Interviewer: The target is a bacterial fluoroacetyl-CoA-specific thioesterase-like domain-containing protein: MLKQGLTGEAAMKVAKGNTAMEVGSGSVPVFATPMLVALMENAAINALKGQLEDGQTTVGMKVDVAHTAATPIDMTVTAHAELVEVEGRRLRFKVTAVDDAGPVGEGTHDRFVVDQAKFMAKVEQKSG

The starting nanobody, numbered sequentially along its chain, is: QVQLQESGGGLVQPGGSLRLSCAASGFTFSNYAMYWVRQAPEKGLEWVSTIYESGRIKYYKDSVKGRFTVSRDNAKNTLYLQMNSLKPEDAAQYYCAKRDGPPSKFSGNFLDLIYRGQGTQVTVSS

The predicted pose of the binder on its target:
């Protein structure tokens, strides 16, 4: 069962393709804020490995993150997520990230537990 | 009136160990991430380790990973750094630190955003 204290991590090397300049989120060739958010979401997903029932997944529903320092090309950013609150199907994580020169971001991230097939059926109704 | 007081430095041979302590006062210690930073002579300030409020999330600079362990005792308002397998390149003044100013303060470099104590000297020589 899902409970407070679960942790996960993820890492990403900064390269041209994940800079703010390349992804369109800024004008400088440093790790993009949207890519930091994606990395933190991946860390949260990793915290839940083996903890969900068959047919379940989670979807992101809220991100509240400060990106407080820049990371240049060729450095690695590492993110951690810790499950700090379980409220029904809503999961809240503390998310953090560093590079080899120190902290680069922190905040919170909410994910919602869904049955994957039912969720996708509802999403696909938009097409019809 | 934030005070950070480091102790536990000294002279050690390569491969030796030291345990640094930092007594914190003037703020609610358990609400803050804490950091270790260091400065060697004629070099810039360098981040070493971070520990978040609960003590469960910890980060290390790559060059110290596996050799250093950060910990905290929130009941005693104390931060620790256990340093094992010390190398000559670890010799430095070591500082305990916390974020200085509001969360909205911004810089391209984390080290511009911290308040640190007076430090404790670690010397590694054969």
């Amino acid at each position: 069962m899902l409970k407070q204290g679960l942790t996960g991590e993820a890492a990403m090397k900064v390269a041209k393709g994940n800079t703010a300049m390349e992804v369109g989120s800024g004008s400088v060739p440093v790790f993009a804020t949207p890519m930091l958010v994606a990395l933190m979401e991946n860390a949260a997903i990793n915290a839940l490995k083996g903890q969900l029932e068959d047919g379940q997944t989670t979807v992101g529903m809220k991100v509240d993150v400060a990106h407080t320092a820049a990371t240049p090309i060729d450095m690695t950013v590492t993110a951690h997520a810790e499950l700090v609150e379980v409220e029904g199907r809503r999961l809240r994580f503390k998310v953090t990230a560093v590079d080899d020169a120190g902290p680069v971001g922190e905040g919170t991230h909410d994910r919602f537990v869904v049955d994957q097939a039912k969720f996708m059926a509802k999403v696909e109704q938009k097409s019809g | 009136q934030v005070q950070l007081q480091e102790s536990g430095g000294g002279l050690v041979q390569p491969g030796g160990s030291l345990r640094l302590s930092c007594a914190a006062s003037g703020f609610t210690f358990s609400n803050y991430a804490m950091y270790w930073v260091r400065q060697a002579p004629e070099k810039g300030l360098e981040w070493v380790s971070t520990i978040y409020e609960s003590g469960r999330i910890k980060y290390y600079k790559d060059s110290v990973k596996g050799r250093f362990t950060v910990s905290r005792d929130n009941a005693k308002n104390t931060l620790y750094l256990q340093m094992n397998s010390l190398k000559p390149e670890d010799a430095a003044q070591y500082y305990c630190a916390k974020r200085d100013g509001p969360p909205s303060k911004f810089s391209g470099n984390f080290l511009d955003l911290i308040y640190r104590g007076q430090g404790t000297q670690v010397t590694v020589s054969s």

Designer: Every structure and binding effect here is inferred by computation rather than measured.

Interviewer: If we introduce Phe106→Leu, should we expect the binder to improve?

Designer: No, expect no meaningful change. This CDR3 ring rests against target Thr68, while the smaller leucine only grazes target His67 and Thr68. Binder Arg99 gains a salt bridge to target Glu106, which may compensate. The starting design remains our reference.

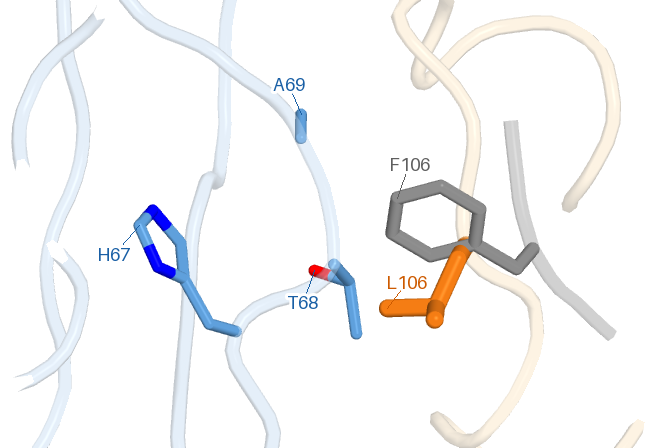
Phe106→Leu near target His67, Thr68 and Ala69, with the old side chain gray, the new one orange and target residues blue. Here and below, any dashes link polar atoms that lie close in one sampled model; only those that persist from model to model count as bonds in the text.

Interviewer: Is binding preserved, improved or reduced following Thr50→Ile + Glu53→Tyr + Tyr59→His?

Designer: Reduced, in the prediction. In the reference's CDR2, Thr50 brushes target Pro103 and Glu53 forms a salt bridge with target Lys94. Binder Tyr59 lies across target strand residues Thr78, His80, Thr96 and Val98, hydrogen bonding to His80 and Thr96. A shorter histidine might not reach those partners, but the variant cannot be placed reliably, and no substitution is isolated.

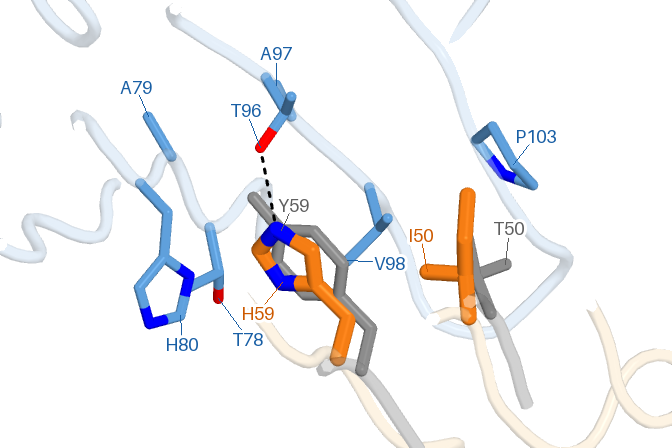
Tyr59→His and Thr50→Ile with target Thr78, His80, Thr96, Val98 and Pro103.

Interviewer: Does binding rise after Tyr35→Phe + Tyr59→Phe + Phe110→Tyr?

Designer: No, predicted binding falls sharply, leaving the pose uncertain. Binder Tyr35 and Phe110 both sit against target Pro103 in the reference. Phenylalanine at 59 keeps the ring but lacks the hydroxyl for hydrogen bonding to the target's strands. That is a plausible cost, although either accompanying substitution could contribute.

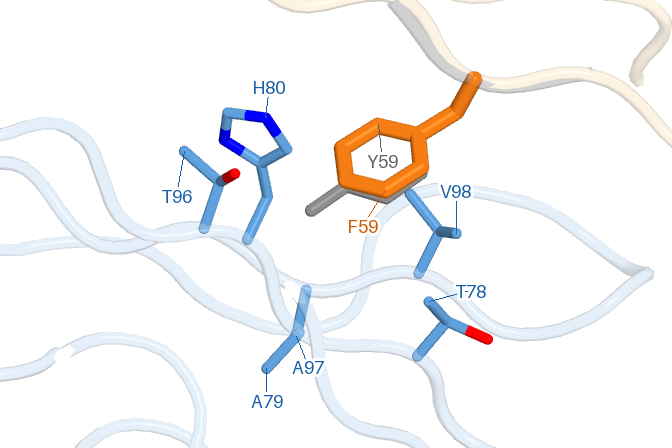
Tyr59→Phe with target Thr78, His80, Thr96 and Val98.

Interviewer: What verdict would you give Ser107→Ala?

Designer: Neutral; computed binding is flat. The serine skims target Thr68 and Ala69, and alanine skims only Thr68, so the hydroxyl seems dispensable. Binder Arg56 gains contact with target Thr7, and binder Phe106 with target Ala69 and Ala70, without evident benefit. The reference stands.

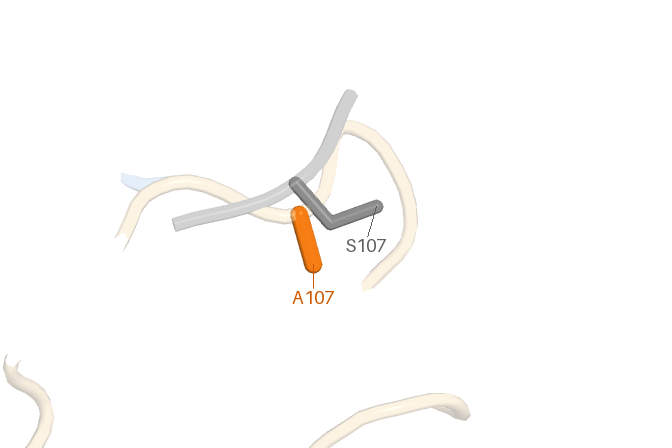
Ser107→Ala, with no target residue near enough to draw.

Interviewer: Is Tyr52→Phe + Ser54→Ala + Arg56→Lys deleterious to binding?

Designer: Yes, it is predicted to be strongly deleterious. Binder Tyr52 leans on target Lys94 and Thr96, while binder Ser54 lightly meets target Glu82 and binder Arg56 forms a salt bridge with it. The variant has no dependable pose. Each change is conservative, but losing the hydroxyls and arginine's broad hydrogen-bonding group together may undo this polar patch.

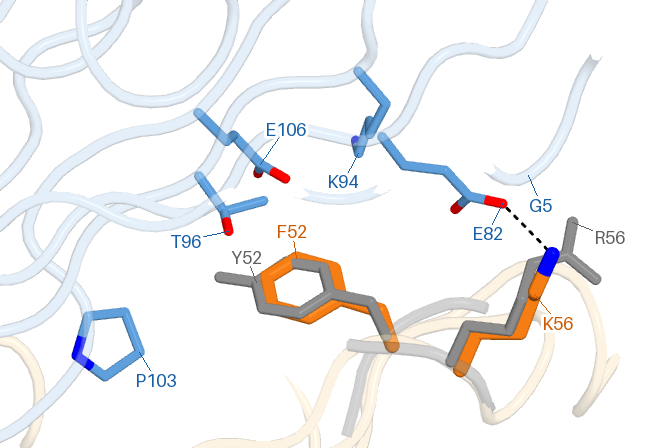
Tyr52→Phe and Arg56→Lys with target Gly5, Glu82, Lys94 and Thr96.

Interviewer: Should we expect an improvement from Phe29→Ile + Tyr35→Leu?

Designer: Yes, improvement is expected, and this variant becomes the reference. In CDR1, neither residue at 29 keeps a lasting contact with the target, and Leu35 sits against target Pro103 as tyrosine does. Binder Arg99 gains the salt bridge to target Glu106, but that also appears in the neutral Phe106→Leu variant, so it may not explain the gain.

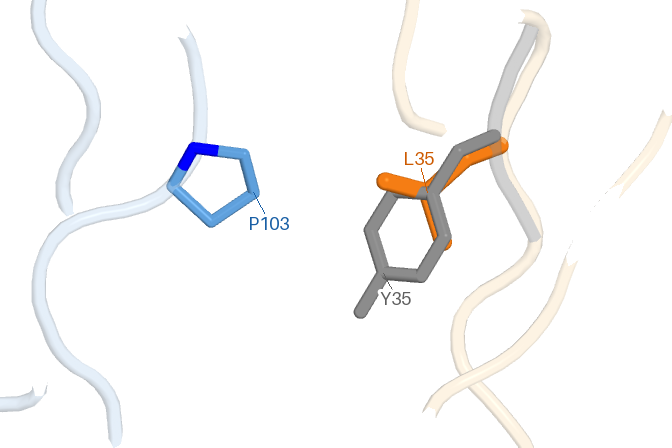
Tyr35→Leu beside target Pro103.

Interviewer: Does Tyr52→Ala + Phe110→Tyr preserve, improve or reduce binding?

Designer: It greatly reduces predicted binding, and no trustworthy complex emerges. Alanine removes the ring that meets target Lys94 and Thr96, while tyrosine adds a polar group to a ring lying against nonpolar target Pro103. Either could be responsible.

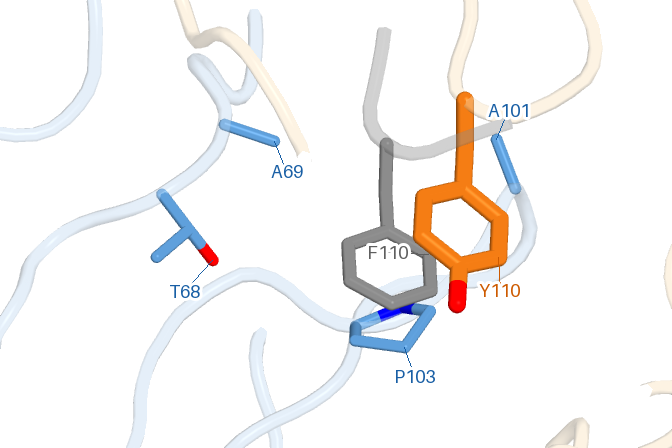
Phe110→Tyr with target Thr68, Ala69, Ala101 and Pro103.

Interviewer: Tell me whether binding rises after Leu35→Arg.

Designer: No, it is predicted to fall steeply. Leucine and tyrosine both offer a nonpolar surface to target Pro103. Arginine gives no reliable pose, probably because a long, charged side chain is hard to accommodate against that proline.

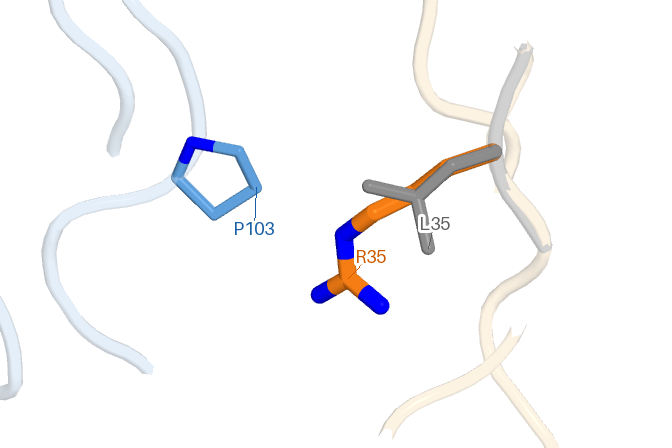
Leu35→Arg beside target Pro103, with the variant laid onto the reference's pose.

Interviewer: What is your verdict on Ile57→Tyr?

Designer: Very unfavourable; modelled binding drops a long way. The isoleucine fits against target His80 and Glu82. With tyrosine the binder's placement becomes uncertain, suggesting too little room for a large ring on this stretch of strand.

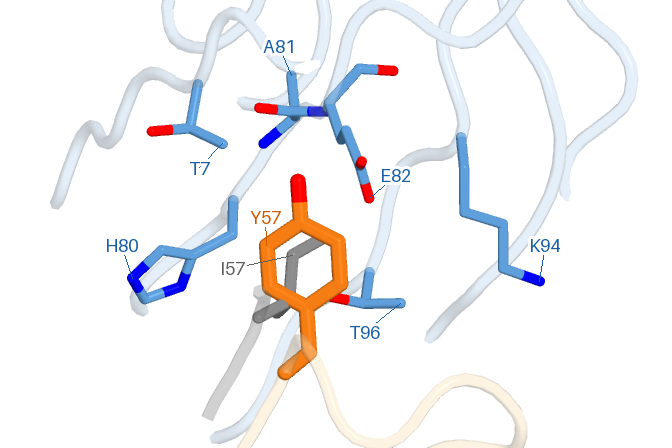
Ile57→Tyr with target Thr7, His80, Glu82, Lys94 and Thr96.

Interviewer: Does Lys58→Ile + Pro103→Asp + Phe106→Tyr harm binding?

Designer: Yes, harm is predicted. Binder position 58 loses a faint contact with target His80, and replacing the binder's own Pro103 removes another with target Thr68. Binder Phe106 covers target His67, Thr68 and Ala69 in this reference, whereas tyrosine retains only Thr68. A looser fit along that loop may be the cause, though the substitutions cannot be separated.

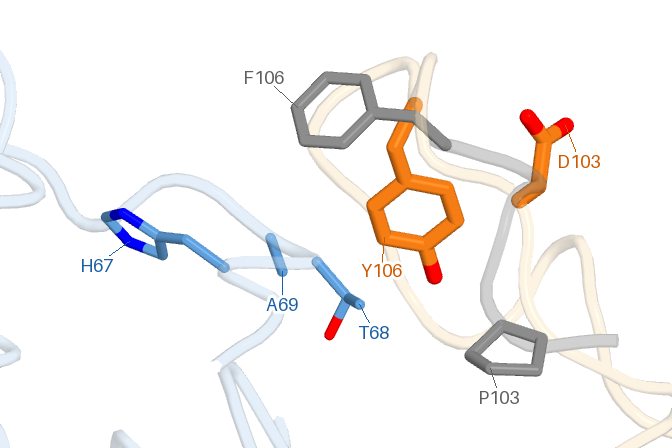
Binder Phe106→Tyr and Pro103→Asp with target His67, Thr68 and Ala69.

Interviewer: If we introduce the reversal Ile29→Phe, should the binder improve?

Designer: No, expect a decline. Neither residue holds a steady contact with the target, so contacts do not explain it. The comparison does isolate isoleucine as preferable in this background, perhaps through the shape of CDR1. Ile29 stays.

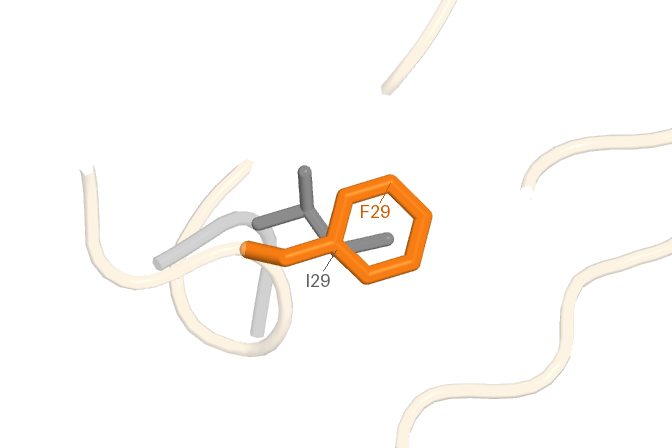
Ile29→Phe, with no target residue within drawing range.

Interviewer: Is binding preserved, improved or reduced with Ser54→Glu + Tyr59→Phe?

Designer: Heavily reduced, by prediction, with no convincing pose. Binder Ser54 now hydrogen bonds to target Glu82, so glutamate would bring like charges together. Position 59 again loses its hydroxyl. Both are plausible liabilities.

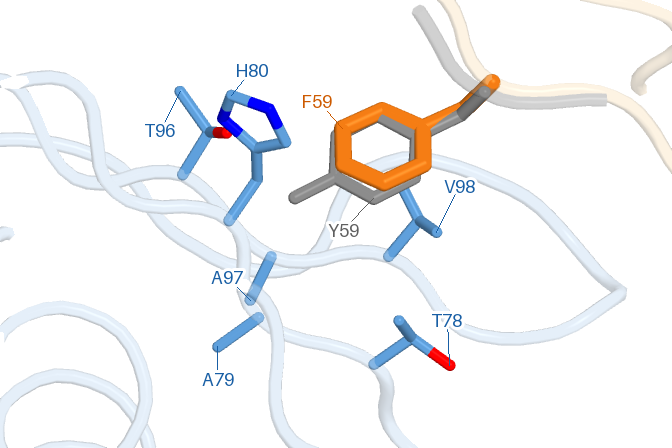
Tyr59→Phe among target Thr78, His80, Thr96, Ala97 and Val98.

Interviewer: Does binding rise after Lys58→Tyr?

Designer: Yes, computed binding rises, making this the new reference. Lysine only brushes target His80, tyrosine has no persistent target contact, and binder Glu53 loses its salt bridge to target Lys94. The contacts do not account for the gain, but they suggest that bridge is not essential.

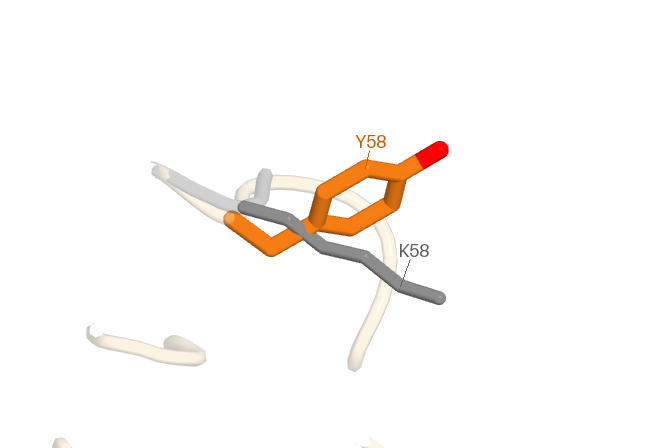
Lys58→Tyr, with no target residue close enough to show.

Interviewer: How would you judge Thr50→Leu?

Designer: Unfavourable; predicted binding goes down. Threonine grazes target Pro103, and leucine adds only a glancing contact with target Val98. Meanwhile binder Leu35 loses its packing against target Pro103, and framework Trp47 its packing against target Val98 and Pro103. The larger side chain seems to displace more useful neighbours.

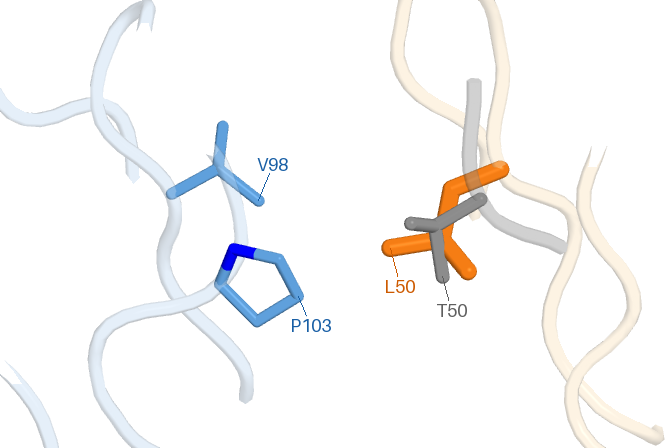
Thr50→Leu with target Val98 and Pro103.

Interviewer: Is Tyr52→Ile + Asn109→Asp + Leu113→His deleterious?

Designer: Yes, severely so in the model. Binder Ile52 keeps tyrosine's contact with target Thr96, position 109 loses light contacts with target Ala69 and Ala101, and position 113 has no steady partner either way. Binder Ile57 gains target Thr7, while binder Tyr59 loses target Thr78. These modest shifts do not clearly explain so large a drop.

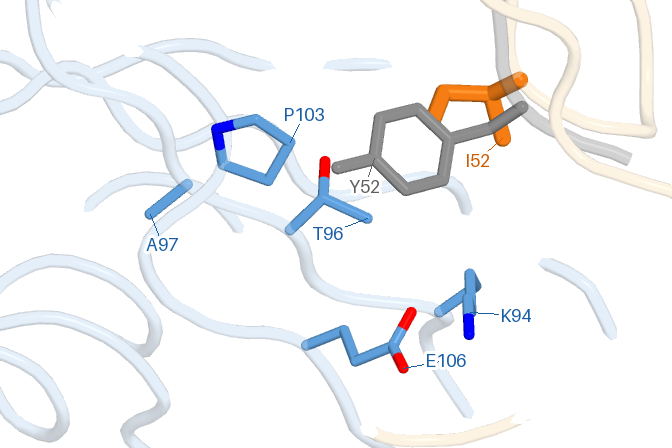
Tyr52→Ile with target Lys94, Thr96, Pro103 and Glu106.

Interviewer: Should we expect Leu35→Tyr + Gly101→Ser + Ser107→Leu to improve the binder?

Designer: Yes, improvement is expected, and all three pass into the reference. Binder position 35 still meets target Pro103, and binder position 101 still lacks a steady contact. The backbone hydrogen bond between binder Ser107 and target Thr68 gives way to a slight touch from leucine. The contacts offer no clear reason for the gain, and no single substitution can take credit.

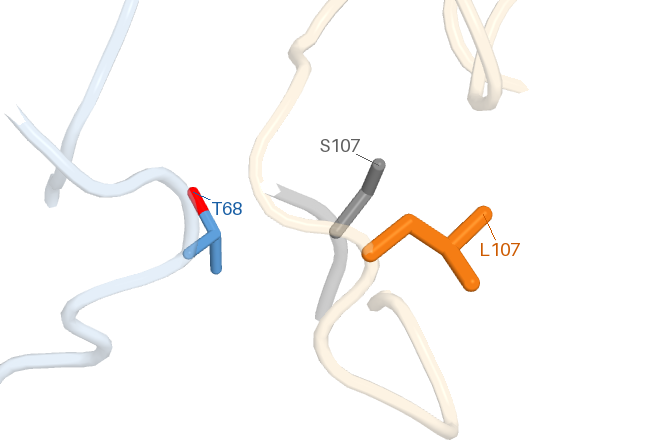
Ser107→Leu beside target Thr68.

Interviewer: Following Tyr52→Asn + Ser54→Arg, is binding preserved, improved or reduced?

Designer: Much reduced, the prediction says, and the pose is unresolved. The binder gives up the ring against target Thr96 and the serine that hydrogen bonds to target Glu82. Arginine could in principle pair with that glutamate, but it may be too long, or losing the ring may dominate.

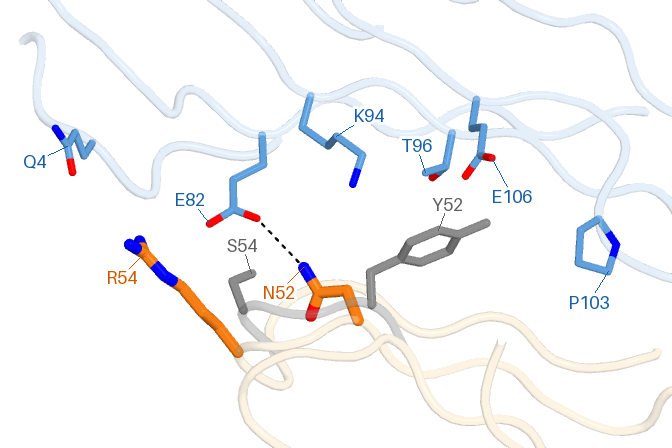
Tyr52→Asn and Ser54→Arg with target Glu82, Lys94 and Thr96.

Interviewer: Does binding go up with Tyr59→Phe + Arg99→Asp + Gly108→Tyr?

Designer: No, expect a large fall, with no secure placement. Besides removing the hydroxyl of binder Tyr59, this reverses the charge that pairs with target Glu106 and adds bulk where glycine skims target Thr68 and Ala69. Any of these could hurt, and the reference is unchanged.

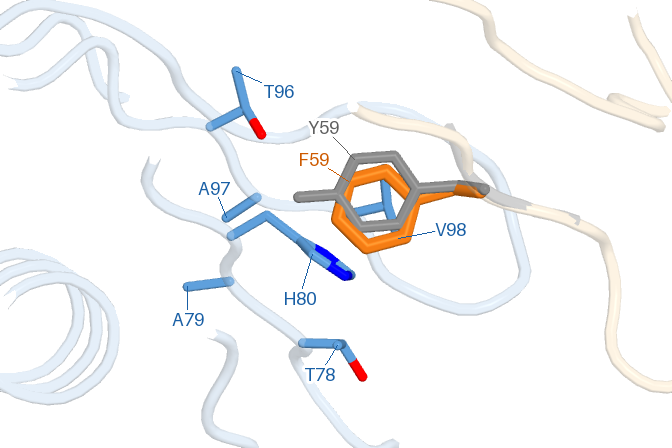
Tyr59→Phe with target Thr78, His80, Thr96 and Val98, the variant overlaid on the reference's pose.

Interviewer: Which design comes out best overall?

Designer: The one carrying Phe29→Ile + Lys58→Tyr + Gly101→Ser + Ser107→Leu, with Tyr35 restored. It has a confidently modelled interface and is predicted to bind far better than the start: QVQLQESGGGLVQPGGSLRLSCAASGFTISNYAMYWVRQAPEKGLEWVSTIYESGRIYYYKDSVKGRFTVSRDNAKNTLYLQMNSLKPEDAAQYYCAKRDSPPSKFLGNFLDLIYRGQGTQVTVSS

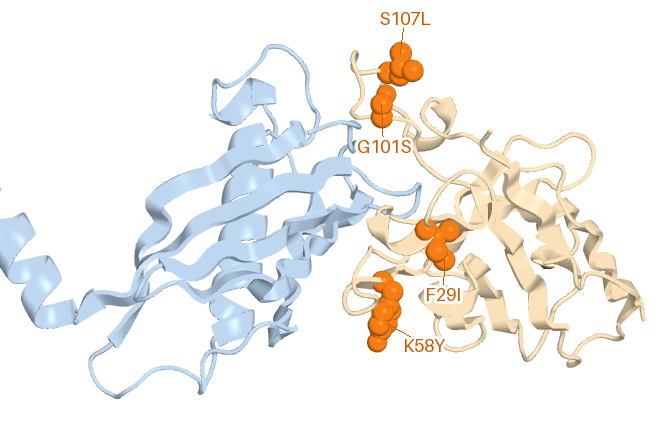
The whole final complex, target pale blue and binder pale orange, with side chains that differ from the start as orange spheres.

Interviewer: What does this target want from a binder?

Designer: The predictions favour keeping CDR2 matched to the target's strands. That means Tyr59 hydrogen bonding to target His80 and Thr96, compact Ile57 against target His80 and Glu82, Tyr52 on target Thr96, and small, polar Ser54 and positive Arg56 at target Glu82. Every variant replacing binder Tyr52 or Tyr59 fares worse, though always alongside other substitutions.

Around target Pro103, they favour nonpolar surfaces from binder Trp47, Phe110 and either tyrosine or leucine at 35. The final model also pairs binder Lys61 with target Asp100, and binder Arg99 with target Glu106, though neither position is varied alone.

They argue against arginine at binder position 35, a large ring at 57 and extra bulk at 50. The predicted gains that can be isolated, Ile29 and Tyr58, have no steady target contact, so the favoured approach is to preserve the central contacts and vary the positions around them.